# Tuning a minibinder against a plant S1 motif protein

The starting design is a helical minibinder of 75 residues that rests its first, third and fourth helices on the strands and loops of its target, an S1 motif domain-containing protein from flowering plants (Mesangiospermae).

Target: MQEEGEMATPGEVLGKATELKAGKGAYIGSYRDTDIQYVFSSLTGLRRTLSPSPDSPDQRPTVEVTGHKAHGAVPEPGSVVIARVTKVMAKTASADIMCVGPKSVQEKFTGIIRQQDVRATEIDKVDMHLSFRPGDIVRALVLSLGDARAYYLSTAKNELGVVSAESAAGATMVPISWTEMQCPLTGQIEQRKVAKVGS

Starting binder: GEEEEFEKRKKFTLEYLPALQELLDPEERKKSDKVIKKIKKAKNFKELRKYAVEFMEILKNSPLMKKVRSFAKKN

The predicted pose of the binder on its target:
């Protein structure tokens, strides 16, 4: 258990979800393979506990983890983030979260895009290597903080997906369809999960 | 045909690029609005590509994307 005012680190247990609400910089998840829900820190920062409003139907205190001036934005479920893809595997892609909305992060947050979270339909037919490549910049939605070491990200919404990618020739590509980007130097087309407007 | 493909790509470009303006600050949005007007007037693939590249250069050189690239170099 982390004490009030002490520095917490990502994935550190702050208390039981039966006793605490997760505020900013914290999230709810399971510890190991138990049914017991805990509140975890999502970032490095100082722990503090906020009293509930007297009118609140939920009287559990809220725990927050807040950084000093050196700590920037923190991803939360529902946040739109900008992330850089670091590794692409058959069923997942790893990415470093760089921005939450318009604000830069000050520390590394890891995101994982699962095959089922790449697009809204035909998820079993997604080819991760045709959706993302290392170095791609993606706009994604944070789904969950359930894994203490990573955020699950989605590009399934129409406006989410690759926003910037370099071609094999090293040029910034131009999106030309929902699934394709083109190198302006060579004309070569590469497949990517580009944002989809409408459906 | 060629004309149908051009219109499809132009439609996509005019739907997609304005959504990317959310990543730009107000001054950059002003510059990108001018480029989007050029895209609306584009009559062939050469013009469409030229102006789409111009838009992507604004995004590449934005403060946000410069921070993203700088942060990535540390890793």
């Amino acid at each position: 258990m982390q004490e009030e005012g002490e520095m917490a680190t990502p994935g550190e247990v702050l208390g039981k979800a039966t006793e605490l609400k997760a505020g900013k910089g914290a999230y709810i998840g399971s510890y190991r393979d138990t049914d017991i829900q805990y509140v975890f820190s999502s970032l490095t920062g100082l722990r503090r506990t906020l009293s509930p409003s007297p009118d609140s139907p939920d009287q559990r205190p809220t725990v927050e983890v807040t950084g000093h001036k050196a700590h920037g934005a923190v991803p939360e479920p529902g946040s739109v983030v900008i992330a850089r893809v670091t590794k692409v595997m058959a069923k997942t892609a790893s990415a470093d979260i760089m921005c939450v909305g318009p604000k830069s992060v000050q520390e590394k947050f890891t995101g994982i895009i699962r095959q089922q979270d790449v697009r809204a339909t035909e998820i079993d037919k997604v080819d991760m290597h045709l959706s993302f490549r290392p170095g791609d910049i993606v706009r994604a939605l944070v789904l969950s903080l359930g894994d203490a070491r990573a955020y699950y990200l989605s590009t399934a919404k129409n406006e989410l997906g690759v926003v910037s990618a370099e071609s094999a020739a090293g040029a910034t590509m131009v999106p030309i369809s929902w699934t394709e980007m083109q190198c302006p130097l060579t004309g070569q087309i590469e497949q990517r999960k580009v944002a989809k407007v409408g459906s | 045909g060629e004309e149908e493909e051009f219109e499809k790509r132009k439609k996509f470009t005019l739907e997609y690029l304005p959504a990317l303006q959310e990543l730009l600050d107000p001054e950059e949005r002003k510059k990108s609005d001018k480029v989007i007007k050029k895209i609306k007037k584009a009559k062939n693939f050469k013009e469409l590509r030229k102006y789409a590249v111009e838009f992507m250069e604004i995004l590449k050189n934005s403060p946000l994307m410069k921070k993203v690239r700088s942060f990535a170099k540390k890793n």

On binder helix 1, Phe12 and Tyr16 cover the area around target Pro175, while Glu22 forms a salt bridge with target Arg139. Helix 3 leans on target Val174, and helix 4 lies across target Met98 and Ile137. All structures and binding effects here come from computation, not measurement. Each mutant is made from, and compared with, the best design so far: the incumbent.

## R9K/A52W

Q: Any binding penalty from R9K/A52W?

A: Yes, a penalty is predicted. In the incumbent, Arg9 on helix 1 rests against target Ile176, and Ala52 on helix 3 grazes target Val174. The mutant cannot be placed reliably, so its contacts are unknown. Tryptophan may be too bulky for alanine's space, but either mutation could be responsible.

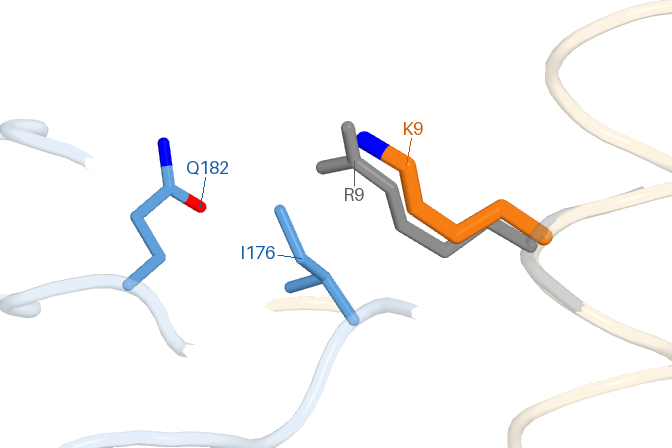
R9K overlaid on the incumbent's pose, with the old side chain gray, the new one orange, and target Ile176 and Gln182 blue. Only one of the repeated predictions is pictured each time, with dashes for its possible hydrogen bonds; the text counts only contacts that most of the models share.

## M56F/L59V

Q: Would you expect M56F/L59V to loosen this binder's hold on the target?

A: Yes, the modelled hold loosens. On helix 3, Met56 lies against target Val174 and Pro175, while Leu59 just reaches target Val163. No dependable pose emerges for the mutant. A rigid ring may fit less well than flexible methionine, or valine may destabilize the helix.

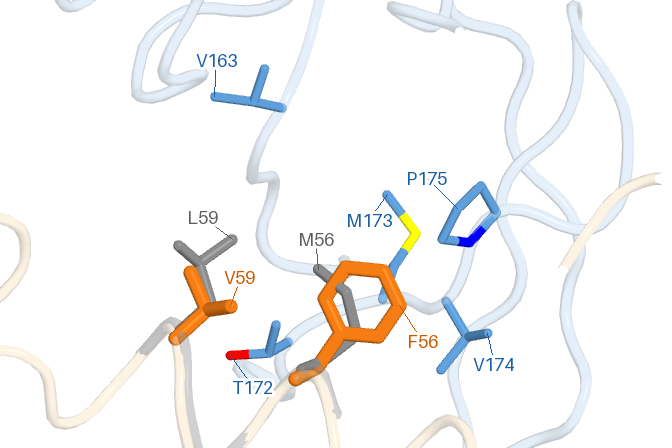
M56F/L59V with target Val163, Val174 and Pro175.

## N75Q

Q: Weaker or stronger: the binder with N75Q?

A: Neither, by prediction. Asn75, at the binder's tail, brushes target Lys108, and the longer glutamine finds no lasting partner. Exchanging one amide for another seems to matter little here.

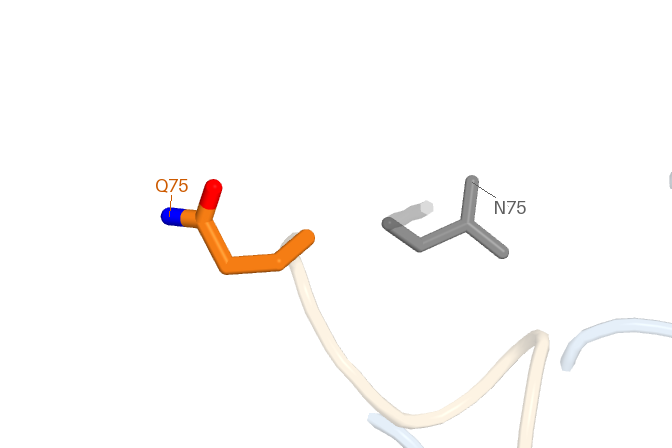
N75Q, with the earlier binder overlaid on the mutant's pose.

## L20F/E22D

Q: Any binding penalty from L20F/E22D?

A: None is predicted, and no bonus either. On helix 1, Phe20 keeps leucine's contact with target Val163 and adds target Arg139 and Ala195. The shorter Asp22 preserves the salt bridge to target Arg139. Binder Leu23, however, loses target Val163, so packing may simply be redistributed.

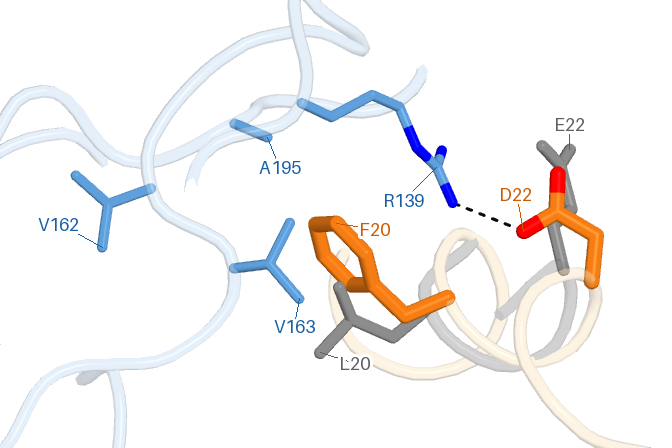
L20F/E22D near target Arg139, Val163 and Ala195, with the earlier binder overlaid on the mutant's pose.

## A52S/M56W

Q: Would you expect A52S/M56W to loosen the hold?

A: Yes, it is predicted to loosen. Both helix 3 positions face target Val174, and the mutant's placement is too uncertain to give new contacts. As with M56F/L59V, an aromatic ring replaces Met56, hinting that this spot prefers a slimmer chain, though neither mutant isolates that change.

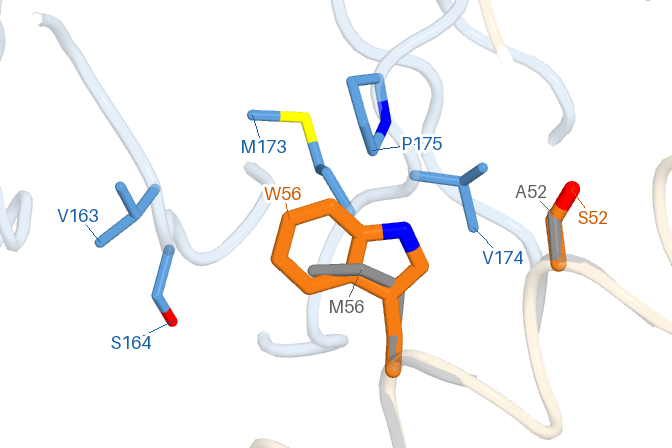
A52S/M56W overlaid on the incumbent's pose, near target Met173, Val174 and Pro175.

## R9E

Q: Weaker or stronger: the binder with R9E?

A: Neither; computed binding is about the same. Glu9 leans on target Ile176 as arginine does, and binder Arg49 gains a hydrogen bond to target Gln182. Tolerance of a reversed charge suggests that the milder R9K is not the main problem in R9K/A52W.

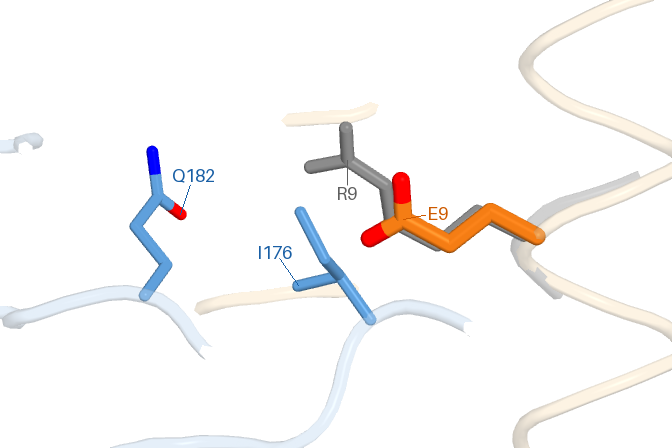
R9E with target Ile176 and Gln182.

## A52Y

Q: Any binding penalty from A52Y?

A: Yes, a predicted penalty. Ala52 only skims target Val174, yet putting tyrosine there leaves no trustworthy pose. Together with R9K/A52W, this suggests too little room for a large ring. A light contact need not mean there is a cavity to fill.

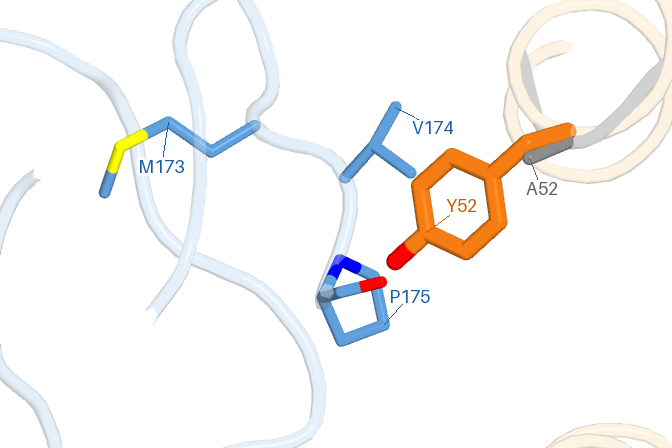
A52Y overlaid on the incumbent's pose, beside target Met173, Val174 and Pro175.

## F71Q

Q: Would you expect F71Q to loosen this binder's hold?

A: No, it tightens the predicted hold greatly. On helix 4, Phe71 lies against target Met98, Glu107 and Lys108, whereas Gln71 hydrogen-bonds to the backbone of target Val105. This loop offers polar backbone groups, which an amide can probably satisfy better than a phenyl ring. The mutant replaces the starting design as the incumbent.

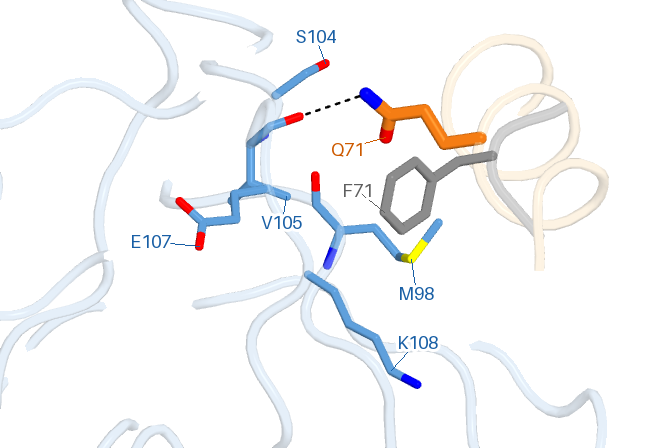
F71Q with target Met98, Val105, Glu107 and Lys108.

## A19L/N75F

Q: Weaker or stronger: the binder with A19L/N75F?

A: Much stronger, as modelled. The incumbent's Ala19, on helix 1, hardly reaches target Arg139. Leu19 hydrogen-bonds to that arginine through its own backbone and also contacts target Glu159. At the tail, where Asn75 has no stable partner, Phe75 settles against target Met98, Val105, Glu107 and Lys108, largely the surface Phe71 once covered.

Both mutations plausibly bury more nonpolar surface, but their shares cannot be separated. Both join F71Q in the new incumbent.

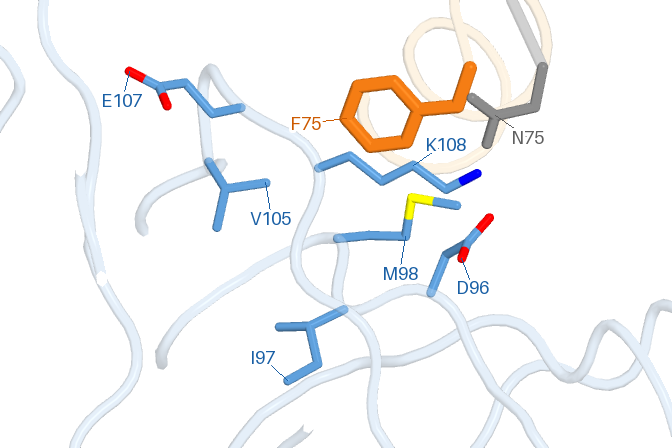
N75F with target Met98, Val105, Glu107 and Lys108.

## F12D/A72I

Q: Any binding penalty from F12D/A72I?

A: Yes, a large one is predicted. Binder Phe12 spans target Pro175, Ile176, Ser177 and Trp178, a stretch that Asp12 scarcely reaches. On helix 4, Ile72 keeps alanine's contact with target Arg84 and adds target Met98, while binder Lys67 gains a hydrogen bond to the backbone of target Pro102. Such gains apparently cannot make up for the missing ring.

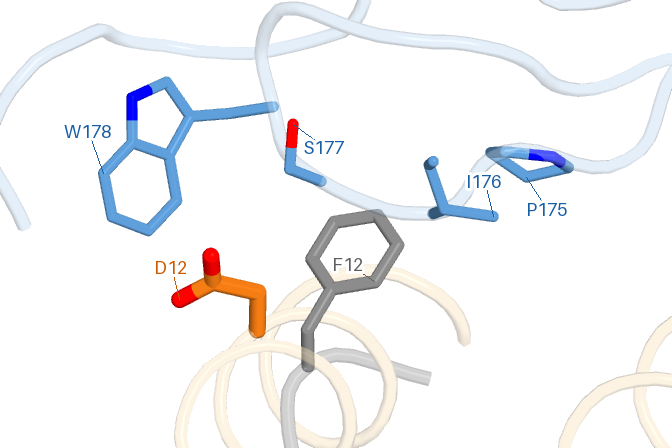
F12D with target Pro175, Ile176, Ser177 and Trp178.

## F12D/L19V

Q: Would you expect F12D/L19V to loosen the hold?

A: Yes, the computed hold loosens sharply. Binder Asp12 retains only a glancing contact with target Ile176. Val19 still meets target Glu159 and adds target Lys196 and Val197, but lacks the bond to target Arg139. Binder Tyr16 also loses its hydrogen bond to the backbone of target Val162, suggesting that helix 1 shifts.

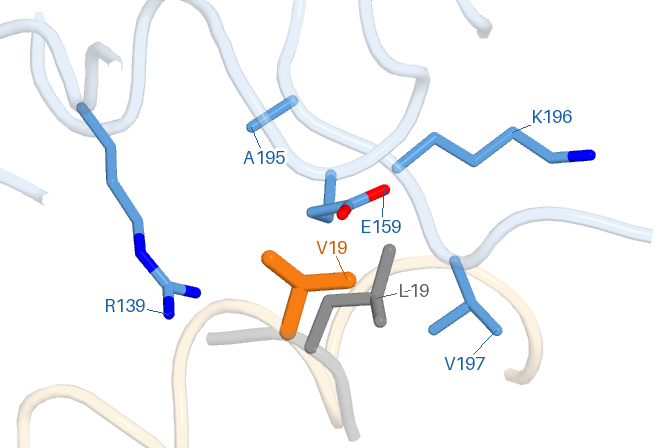
L19V with target Arg139, Glu159, Lys196 and Val197.

## F12N/F75Q

Q: Weaker or stronger: the binder with F12N/F75Q?

A: Far weaker, by prediction. Amides replace the binder's rings beside target Trp178 and target Met98, and no reliable pose remains to inspect. Lost hydrophobic packing is a likely cause, although the damage cannot be divided between the sites.

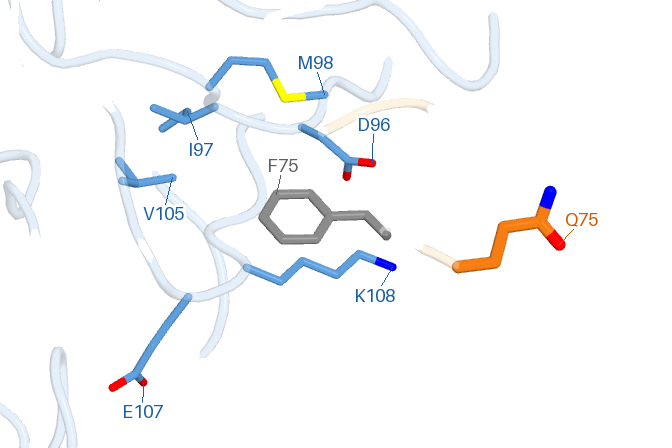
F75Q overlaid on the incumbent's pose, near target Met98, Val105, Glu107 and Lys108.

## F12D

Q: Any binding penalty from F12D alone?

A: Yes, a heavy computed penalty. Asp12 leaves the target's Pro175 to Trp178 stretch for a salt bridge with target Lys196. Binder Tyr16 and Leu19 lose their hydrogen bonds to target Val162 and Arg139, respectively. F12D is thus sufficient for a large loss, probably because a surface charge pair is a poor substitute for a ring that seats the helix.

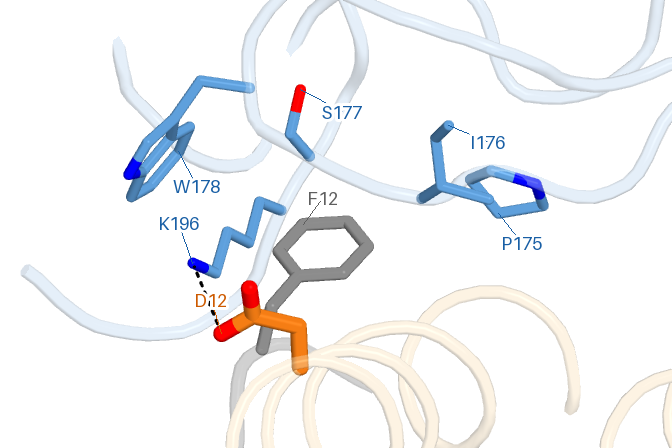
F12D with target Pro175, Ile176, Trp178 and Lys196.

## E22H/A52S

Q: Would you expect E22H/A52S to loosen this binder's hold?

A: No, the predicted hold is essentially unchanged, and the incumbent stays. Binder His22 gives up the salt bridge to target Arg139, while Ser52 meets target Val174 more fully than alanine does. Either the bridge matters little or the effects cancel. Serine's acceptance here also points toward tryptophan as the trouble in A52S/M56W.

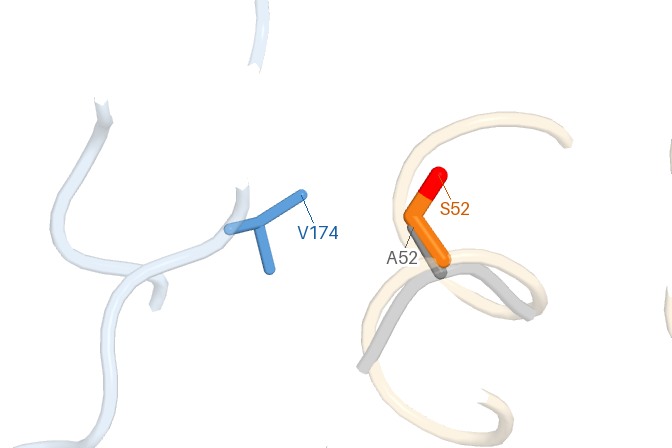
A52S with target Val174.

## L19G

Q: Weaker or stronger: the binder with L19G?

A: Much weaker, as computed. Gly19 loses target Arg139 and Glu159 and merely brushes target Val197 and Gly198. The effects spread: binder Tyr16 loses its bond to target Val162, Leu20 leaves target Val163, and Val53 leaves target Val174. Glycine offers no side chain for packing and favors helices less than alanine or leucine does, which may unseat helix 1.

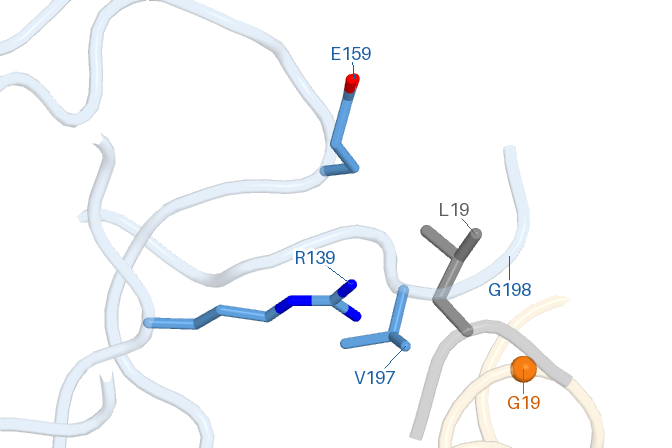
L19G with target Arg139, Glu159, Val197 and Gly198.

## Y16R/F75L

Q: Any binding penalty from Y16R/F75L?

A: Yes, a steep one is expected. Binder Arg16 keeps the hydrogen bond to the backbone of target Val162 and the contact with target Ala195, but loses tyrosine's packing against target Pro175, Trp178 and Val194. Binder Leu75 only grazes target Lys108. Broad aromatic surfaces seem useful at both sites, though neither mutation is tested alone.

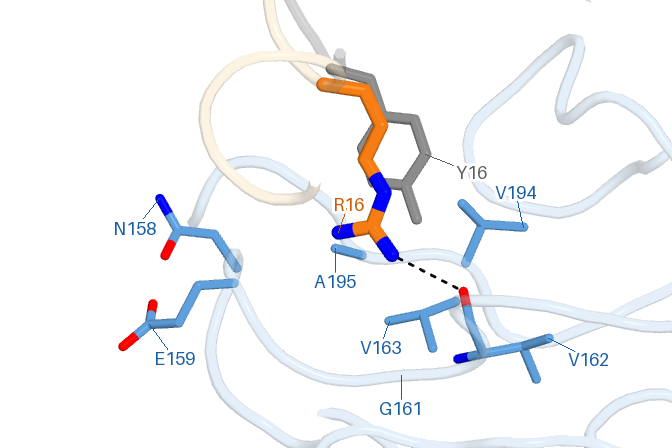
Y16R with target Val162, Val194 and Ala195.

## A19L/F71Q/N75F together

The best design overall carries A19L/F71Q/N75F. It is predicted to bind far better than the starting design, and its interface is modelled with confidence.

Final binder: GEEEEFEKRKKFTLEYLPLLQELLDPEERKKSDKVIKKIKKAKNFKELRKYAVEFMEILKNSPLMKKVRSQAKKF

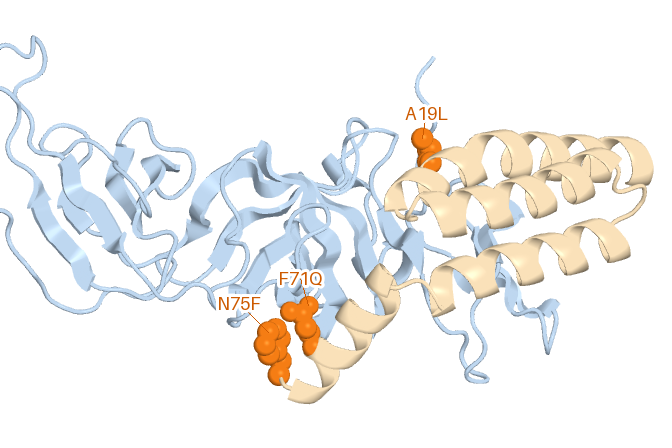
The whole final complex, with the target pale blue, the binder pale orange and the A19L/F71Q/N75F side chains as orange spheres.

## What this target wants from a binder

The predictions favor aromatic packing on two separate patches. At one, binder Phe12 covers target Pro175 to Trp178, while Tyr16 packs alongside and bonds to the backbone of target Val162. At the other, binder Phe75 covers target Met98 and the nearby loop, with a polar Gln71 bonding to the backbone of target Val105. Helix-friendly Leu19 sits by target Arg139 and Glu159. Single mutations support Phe12, Leu19 and Gln71, whereas the case for Tyr16 and Phe75 rests on paired changes.

Near target Val174, the predictions favor a small residue at binder position 52 and, less certainly, flexible methionine at 56. Charge appears negotiable at positions 9 and 22. The changes to avoid are aspartate at 12, glycine at 19, large rings at 52 and probably 56, and mutations that strip aromatic packing from both patches at once.